The target is a bacterial PilT domain protein: MTMYLIDTNIWLERLLDQDRSAEVQRLLAALPSRHLALSHFSLHSISVILGRYRRPDALIQFIDDLFITGDVHLVTVPPESFGRIVDAMTSHHLDFDDAYQYVATRLISGELVSFDADFDRSDLRRLTPATVFARLTASDTPPA

The starting design is a 63-residue minibinder: NEEEEEEDFEEMMALLFESIEEWREENGVEPYIITSAQFREIYKRFKAKWAEYLARKRARLAQ

A model of the two together, with the target as the first chain:
Amino acid sequence: MTMYLIDTNIWLERLLDQDRSAEVQRLLAALPSRHLALSHFSLHSISVILGRYRRPDALIQFIDDLFITGDVHLVTVPPESFGRIVDAMTSHHLDFDDAYQYVATRLISGELVSFDADFDRSDLRRLTPATVFARLTASDTPPA
Amino acid sequence: NEEEEEEDFEEMMALLFESIEEWREENGVEPYIITSAQFREIYKRFKAKWAEYLARKRARLAQ
Repeated sequence: MTMYLIDTNIWLERLLDQDRSAEVQRLLAALPSRHLALSHFSLHSISVILGRYRRPDALIQFIDDLFITGDVHLVTVPPESFGRIVDAMTSHHLDFDDAYQYVATRLISGELVSFDADFDRSDLRRLTPATVFARLTASDTPPA
Repeated sequence: NEEEEEEDFEEMMALLFESIEEWREENGVEPYIITSAQFREIYKRFKAKWAEYLARKRARLAQ
């Protein structure tokens, strides 16, 4: 069963009600939460951003929705794997943030869902909400 | 006030991430995947630390 690492920008679309919030909401409603993962780095980044927006209530609600009500996994790149982050930065020309997500995706043998096209510089096949929906729609009617 | 609210939020974040790290260290293995059930244990720890922070702040203001 495929684990989806959901990148920071996807979560932020929903949390900050940005232009693509409805598309993200549909994606998250369509996937069982036990198949979703949030990286430790994403959780920290989201926390910082919500602090800047003076939204501590939104952070608590986010945690409640994902981990208390839902079954989302938290993924941490362990210290012994930080060399892999540095390697991804140099080999694929990713910044630290993107390289962390790249390695986290690899560690769980999962797939990355992100709006950030910078990942296309890597060998990781990036998914978007649209490509995930196309996959799910094709699966609903198995061929004869 | 704004400065006090910012200080409280920074402490809340610090206590949350401290609770995650303490749980990881106590489990003997550095698991890179934490399930929602395990996170609920972490969250209980965080809530206790947060309540303690607020109680200490309340006691200080009552002086």

The binder lays two helices and their connecting loop across the target. The first helix follows the target's helical surface from His40 to Ile63. The loop forms backbone hydrogen bonds with target Leu74 and Thr76, and the second helix covers target Ile63, Phe67, Ile68 and Asp71. All structures here are modelled, and all effects on binding are predicted from them rather than measured. Each mutant is built on the best design so far, called the reference, and compared with it.

The first mutant combines E21L and R40I. In the first helix, Glu21 only grazes target His40. In the second, Arg40 forms a salt bridge with target Asp71 and hydrogen bonds to the backbone of Ile68 and Gly70. Predicted affinity is much lower, and the binder cannot be placed reliably. Isoleucine can make none of arginine's polar bonds, a plausible cause, though the two replacements are not separated.

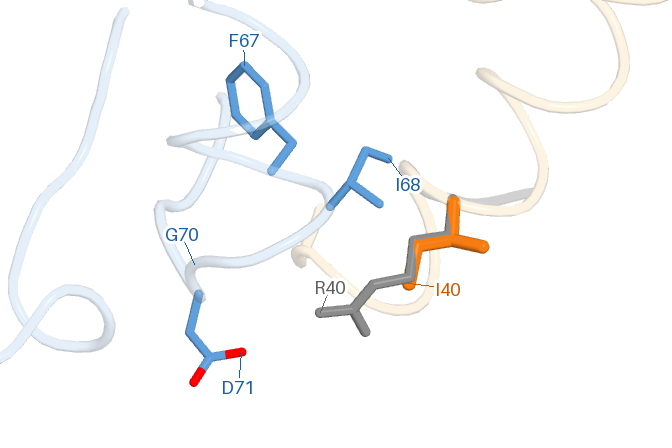
R40I near target Ile68, Gly70 and Asp71, with the old side chain gray, the new one orange and target residues blue. Throughout, dashed lines are the polar contacts of just the one model drawn; the description keeps to bonds found in a majority of the models.

Y32N and I34V both fall in the loop. Tyr32 lies against target Leu107 and Ile108 and hydrogen bonds to the Leu107 backbone, while Ile34 rests on target Leu74. The mutant comes out behind in the prediction. The backbone pairing survives, but Asn32 gives up Ile108 and the Leu107 hydrogen bond while gaining target Pro78, and Val34 no longer packs against Leu74. Reduced nonpolar cover at either position could be responsible.

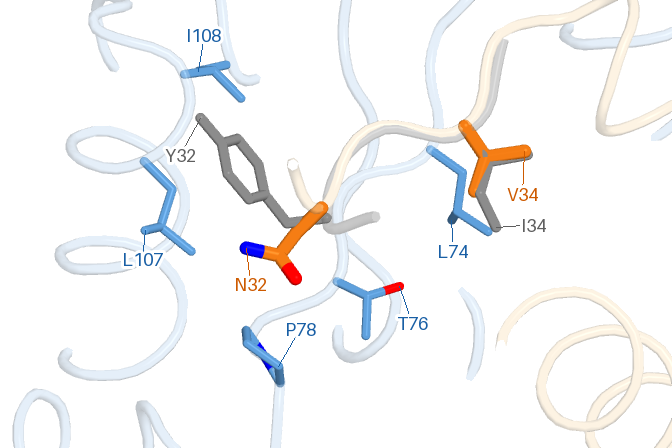
Y32N and I34V with target Leu74, Thr76, Pro78, Leu107 and Ile108.

E21Q alone neutralizes the glutamate at the edge of target His40. It is predicted to weaken binding. Gln21 has no lasting contact with the target, so the contacts explain little, although the negative charge may offer some longer-range attraction.

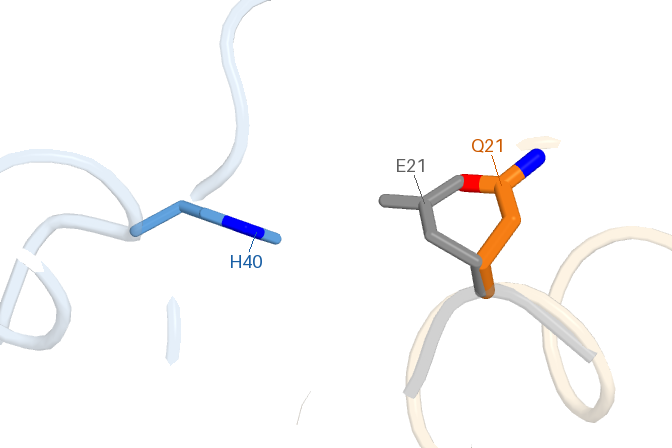
E21Q beside target His40.

Y32V removes the loop's aromatic ring from target Leu107 and Ile108. The replacement is predicted to be harmless, but brings no gain, and the reference keeps tyrosine. Val32 retains the backbone bond to target Thr76 and touches Pro78 and Leu107, just as Asn32 does. The ring appears dispensable, which casts suspicion on I34V in the earlier pair without clearing asparagine.

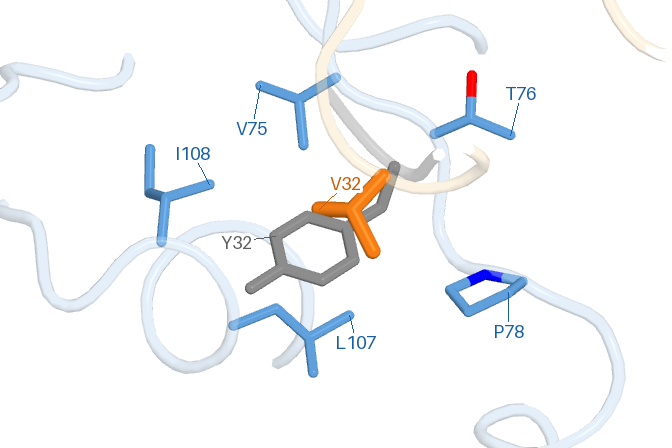
Y32V among target Thr76, Pro78, Leu107 and Ile108.

Next come E6N and F39D. Glu6 has no regular partner on the target, whereas Phe39, in the second helix, sits among target Ile63, Phe67 and Leu74. The pair is predicted to destabilize the complex severely, and no dependable binding arrangement emerges. The likelier cause is aspartate, whose charge would be costly to bury in this nonpolar patch.

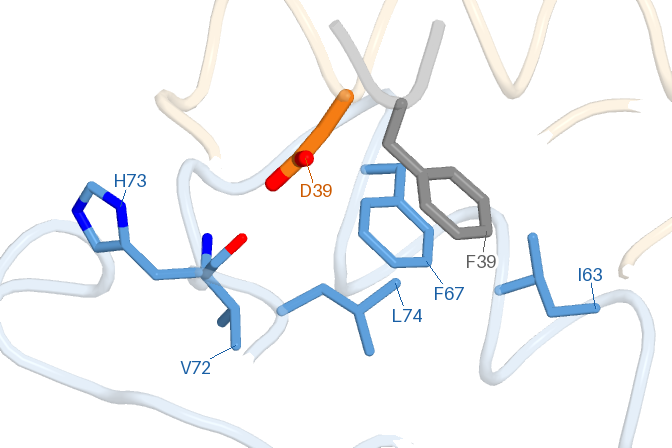
F39D facing target Ile63, Phe67 and Leu74.

E5F and M13F put two rings on the first helix, where Glu5 forms a salt bridge with target Arg54 and Met13 touches target Ser47 and Val48. This mutant falls far behind in the prediction. Phe5 meets target Arg54 and Pro56, and Phe13 adds target His44, but the salt bridge is gone. Binder Phe9 also leaves target Ser47, and binder Tyr32 loses its bond to target Leu107. The added bulk may unsettle the fit.

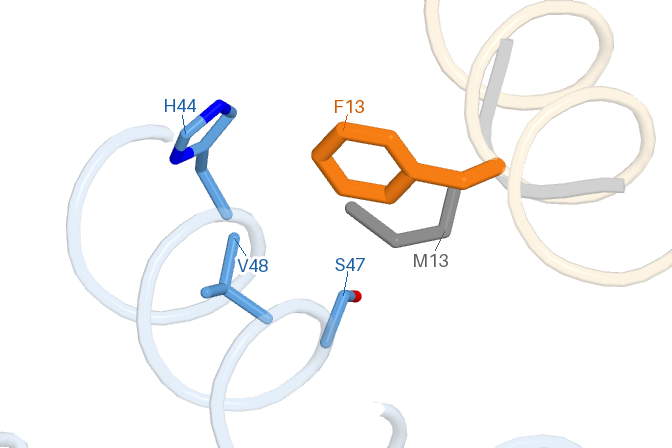
M13F against target His44, Ser47 and Val48.

E5W replaces the same partner of target Arg54, along with T35I at a loop position that skims target Val72 and His73. Predicted affinity drops sharply. Trp5 covers target Gly51, Arg54 and Pro56, and Ile35 reaches His73. However, binder Met12 and Leu16 part from target Ile60 and Ile63, and Tyr32 again loses its Leu107 bond. The new packing seems a poor exchange for the salt bridge and the seating of the helix.

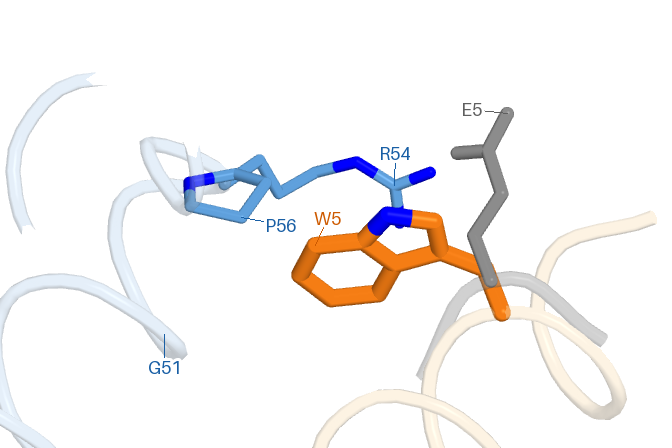
E5W with target Gly51, Arg54 and Pro56.

F9Y and M13P change neighbouring turns of the first helix. Phe9 nestles among target Ser47, Gly51, Pro56 and Leu59, with Met13 beside it on target Ser47 and Val48. The combination is predicted to be very harmful, leaving the binder's position uncertain. Proline lacks the backbone NH needed within a helix, making it the stronger suspect.

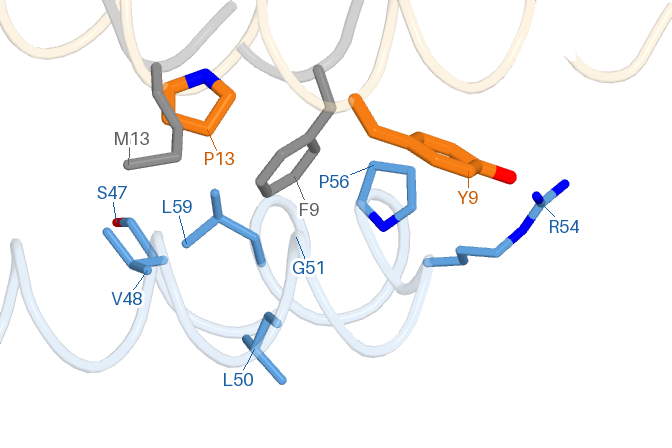
F9Y and M13P near target Ser47, Val48, Gly51, Pro56 and Leu59.

S36A and R45N lie in the second helix. Ser36 touches target Phe67 and Asp71 and hydrogen bonds to the latter, while Arg45 makes no sustained contact. Predicted affinity is higher, and the mutant becomes the reference. Ala36 keeps both neighbours without the hydrogen bond, and Asn45 stays off the target. Alanine may suit the helix and the nearby ring better, but either replacement could contribute.

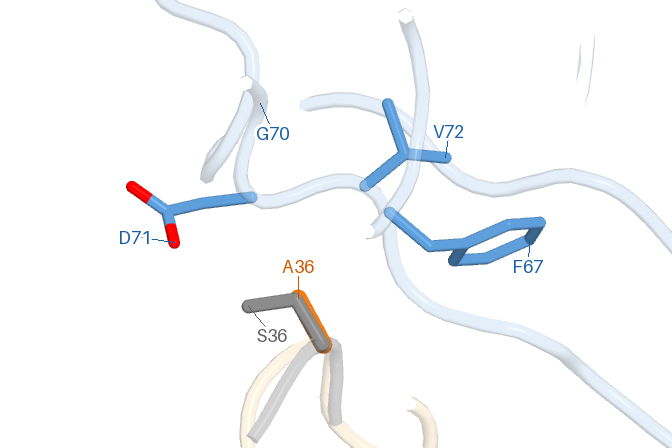
S36A beside target Phe67 and Asp71.

F9L swaps the ring between target Ser47, Gly51, Pro56 and Leu59 for a smaller, branched side chain. It is predicted to weaken binding greatly. Leu9 holds Gly51 and Pro56 but misses Ser47 and Leu59, and a contact gained between binder Met12 and target Pro56 does not compensate. This pocket apparently needs the reach of an aromatic ring.

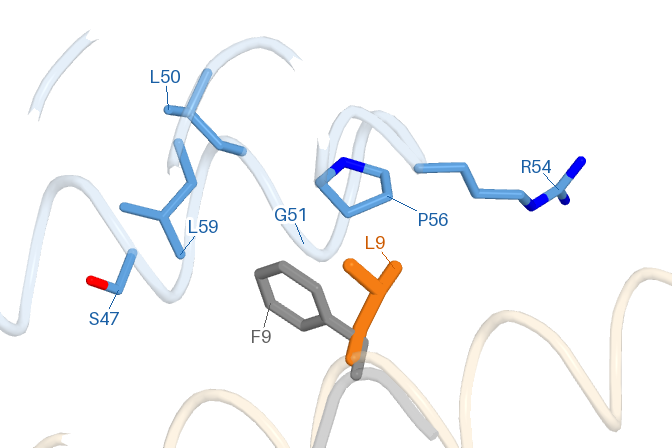
F9L among target Ser47, Gly51, Pro56 and Leu59.

A36R and F39V alter two residues that share target Phe67, with Ala36 also touching target Asp71 and Phe39 touching target Ile63 and Leu74. The prediction puts this mutant far behind, with no trustworthy placement to inspect. Arginine may crowd a tight spot, valine may leave the nonpolar patch underfilled, or both.

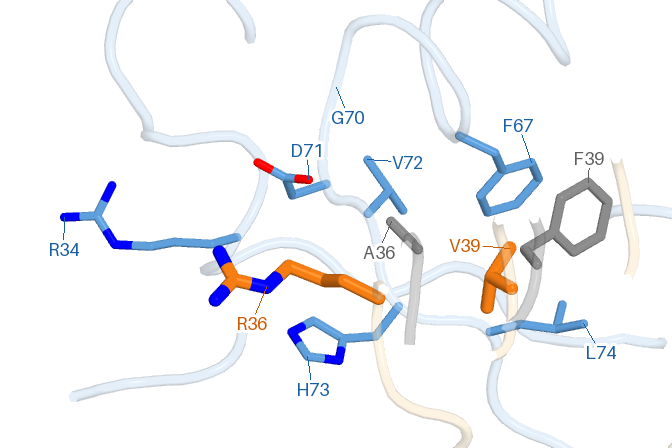
A36R and F39V with target Phe67, Asp71 and Leu74.

E5D shortens the acid paired with target Arg54, and T35Y enlarges the loop residue that brushes target Val72 and His73. Predicted affinity is lower. Asp5 still makes the salt bridge and Tyr35 now leans on His73, so the contacts do not account for the loss.

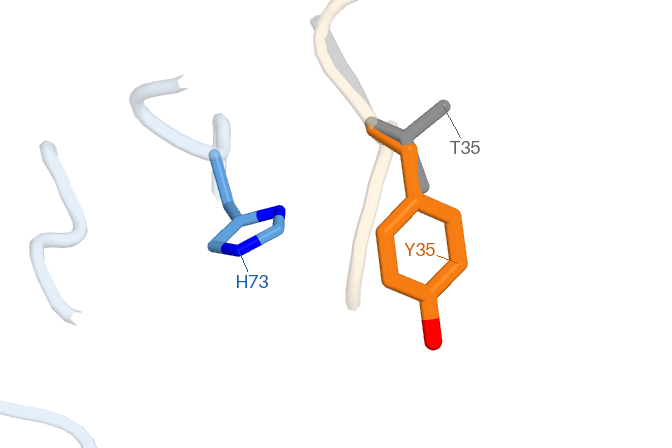
T35Y next to target His73.

E2Q changes a residue at the start of the first helix that, in the current reference, both touches target Arg54 and forms a salt bridge with it. Predicted affinity is essentially unchanged, and Glu2 stays. Gln2 keeps the packing without the charge pair, and binder Met12 picks up target Pro56. This peripheral salt bridge seems to be worth little.

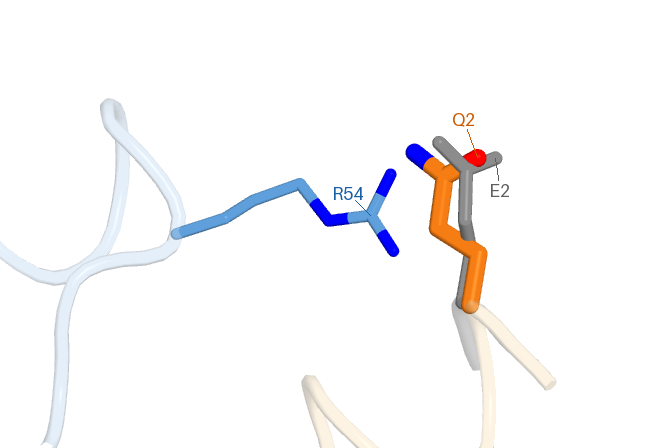
E2Q next to target Arg54.

M12H replaces the first-helix methionine that rests on target Ile60. It is predicted to be strongly destabilizing. His12 hardly reaches Ile60, suggesting that a rigid, polar ring cannot stand in for a flexible, nonpolar chain against this hydrocarbon surface.

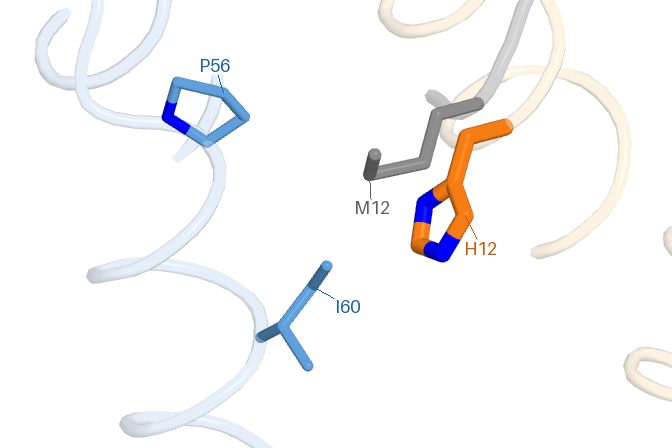
M12H near target Pro56 and Ile60.

A36S restores serine where alanine meets target Phe67 and Asp71, and R56E reverses a second-helix charge with no stable target partner. The mutant comes out behind in the prediction. The hydrogen bond to Asp71 returns and binder Glu30 meets target Glu80, but binder Glu5 loses its salt bridge to target Arg54. This fits a preference for alanine at position 36, though the charge reversal may also matter.

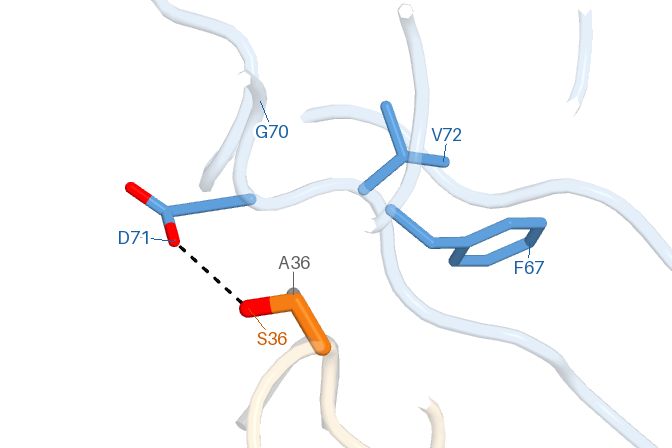
A36S beside target Phe67 and Asp71.

F9Y is now paired with M13V. In the reference, Phe9 occupies the pocket of target Ser47, Gly51, Pro56 and Leu59, and Met13 touches target Ser47 and Val48. The pair is predicted to strengthen binding, and both replacements enter the reference. Tyr9 stays in the pocket and hydrogen bonds to the Ser47 backbone, while Val13 touches only Ser47. The new bond is a plausible source of the gain, though valine's share is unknown. The result also points to proline as the problem in the earlier F9Y mutant.

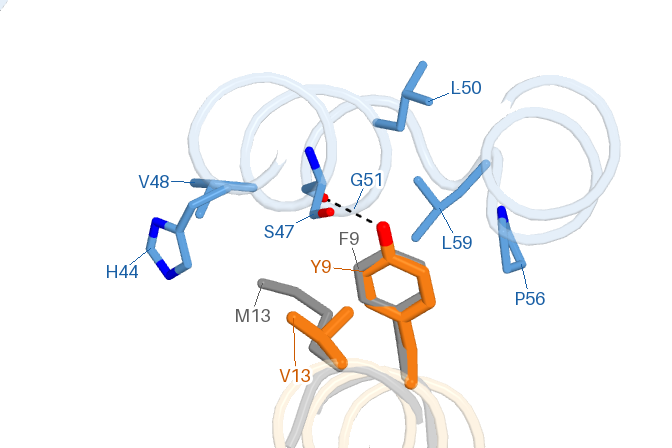
F9Y and M13V near target Ser47, Val48, Gly51, Pro56 and Leu59.

I34V trims the loop residue on target Leu74, and R40V replaces the arginine that now bonds to target Asp71 and the backbone of Phe67, Ile68 and Gly70. Together they are predicted to be harmful. Val34 keeps its backbone bond but loses its packing, and Val40 scarcely meets the target. Either loss could outweigh the contacts that binder Tyr9 and Leu16 gain with target Ser47 and Ile63.

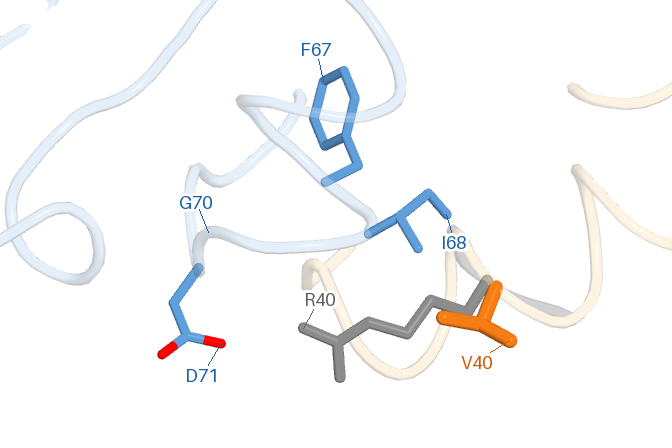
R40V with target Phe67, Ile68, Gly70 and Asp71.

L16W and I33M follow. Leu16, in the first helix, is only lightly in contact with target Ile63, and Ile33, in the loop, lies against target His73 and Ile108. Predicted affinity is far lower, and the modelled complex is too uncertain to read. Tryptophan may be too large for the gap, or the loop may miss isoleucine's preference for an extended backbone.

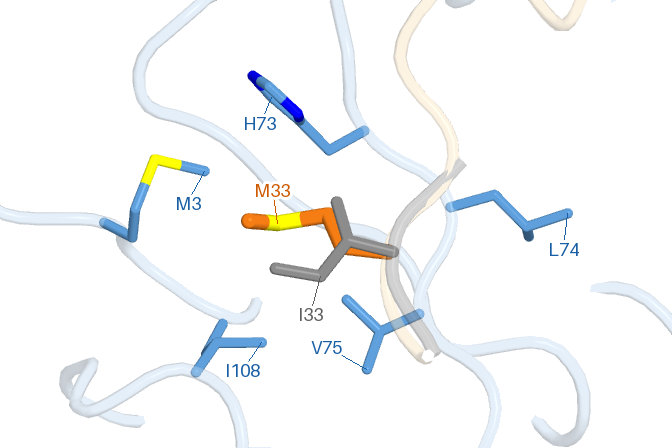
I33M near target His73 and Ile108.

P31I replaces a loop proline on the fringe of target Thr76. The mutant comes out ahead in the prediction and becomes the reference. Ile31 itself remains marginal to the interface. Elsewhere, binder Tyr9, Ile20 and Tyr32 gain packing with target Ser47, His40 and Pro78 respectively, while binder Arg40 loses its packing against target Ile68. The benefit is probably indirect, perhaps because a less constrained loop lets the binder settle.

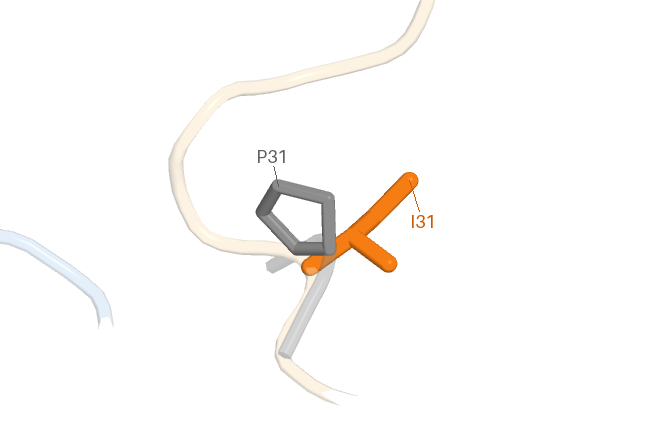
P31I in the binder's loop.

The best design carries F9Y, M13V, P31I, S36A and R45N. Its interface is modelled with confidence, and its predicted affinity is far higher than that of the starting design.

Its sequence is: NEEEEEEDYEEMVALLFESIEEWREENGVEIYIITAAQFREIYKNFKAKWAEYLARKRARLAQ

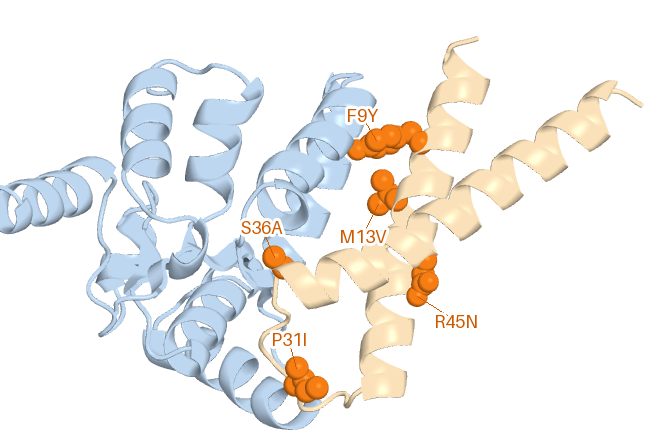
The final complex, with the target pale blue, the binder pale orange and side chains that differ from the start as orange spheres.

The predictions favor a binder that fills this target's nonpolar patches and hydrogen bonds to its exposed backbone. On the first helix, that means an aromatic residue at position 9, with tyrosine able to bond to target Ser47, and a flexible nonpolar chain at 12 for target Ile60. Valine suffices at 13 alongside Tyr9, and glutamate is preferred to glutamine at 21. Binder Phe17, Ile20 and Tyr43 also line the interface, but are untested.

In the loop, the favored designs pair the backbone of positions 32 and 34 with target Thr76 and Leu74, keep isoleucine at 33 and 34, and have isoleucine rather than proline at 31. On the second helix they carry a small alanine at 36, phenylalanine at 39 for target Ile63, Phe67 and Leu74, and arginine at 40 for target Asp71 and the nearby backbone. The binder's charge at 2 and ring at 32 appear optional.

The predictions argue most directly against leucine at binder position 9 and histidine at 12. With less certainty, because the replacements come in pairs, they also discourage proline at 13, a small or charged residue at 39, loss of arginine at 40, and extra bulk at 5, 13, 16, 35 or 36. A larger side chain often finds new contacts on this target while predicted affinity still falls.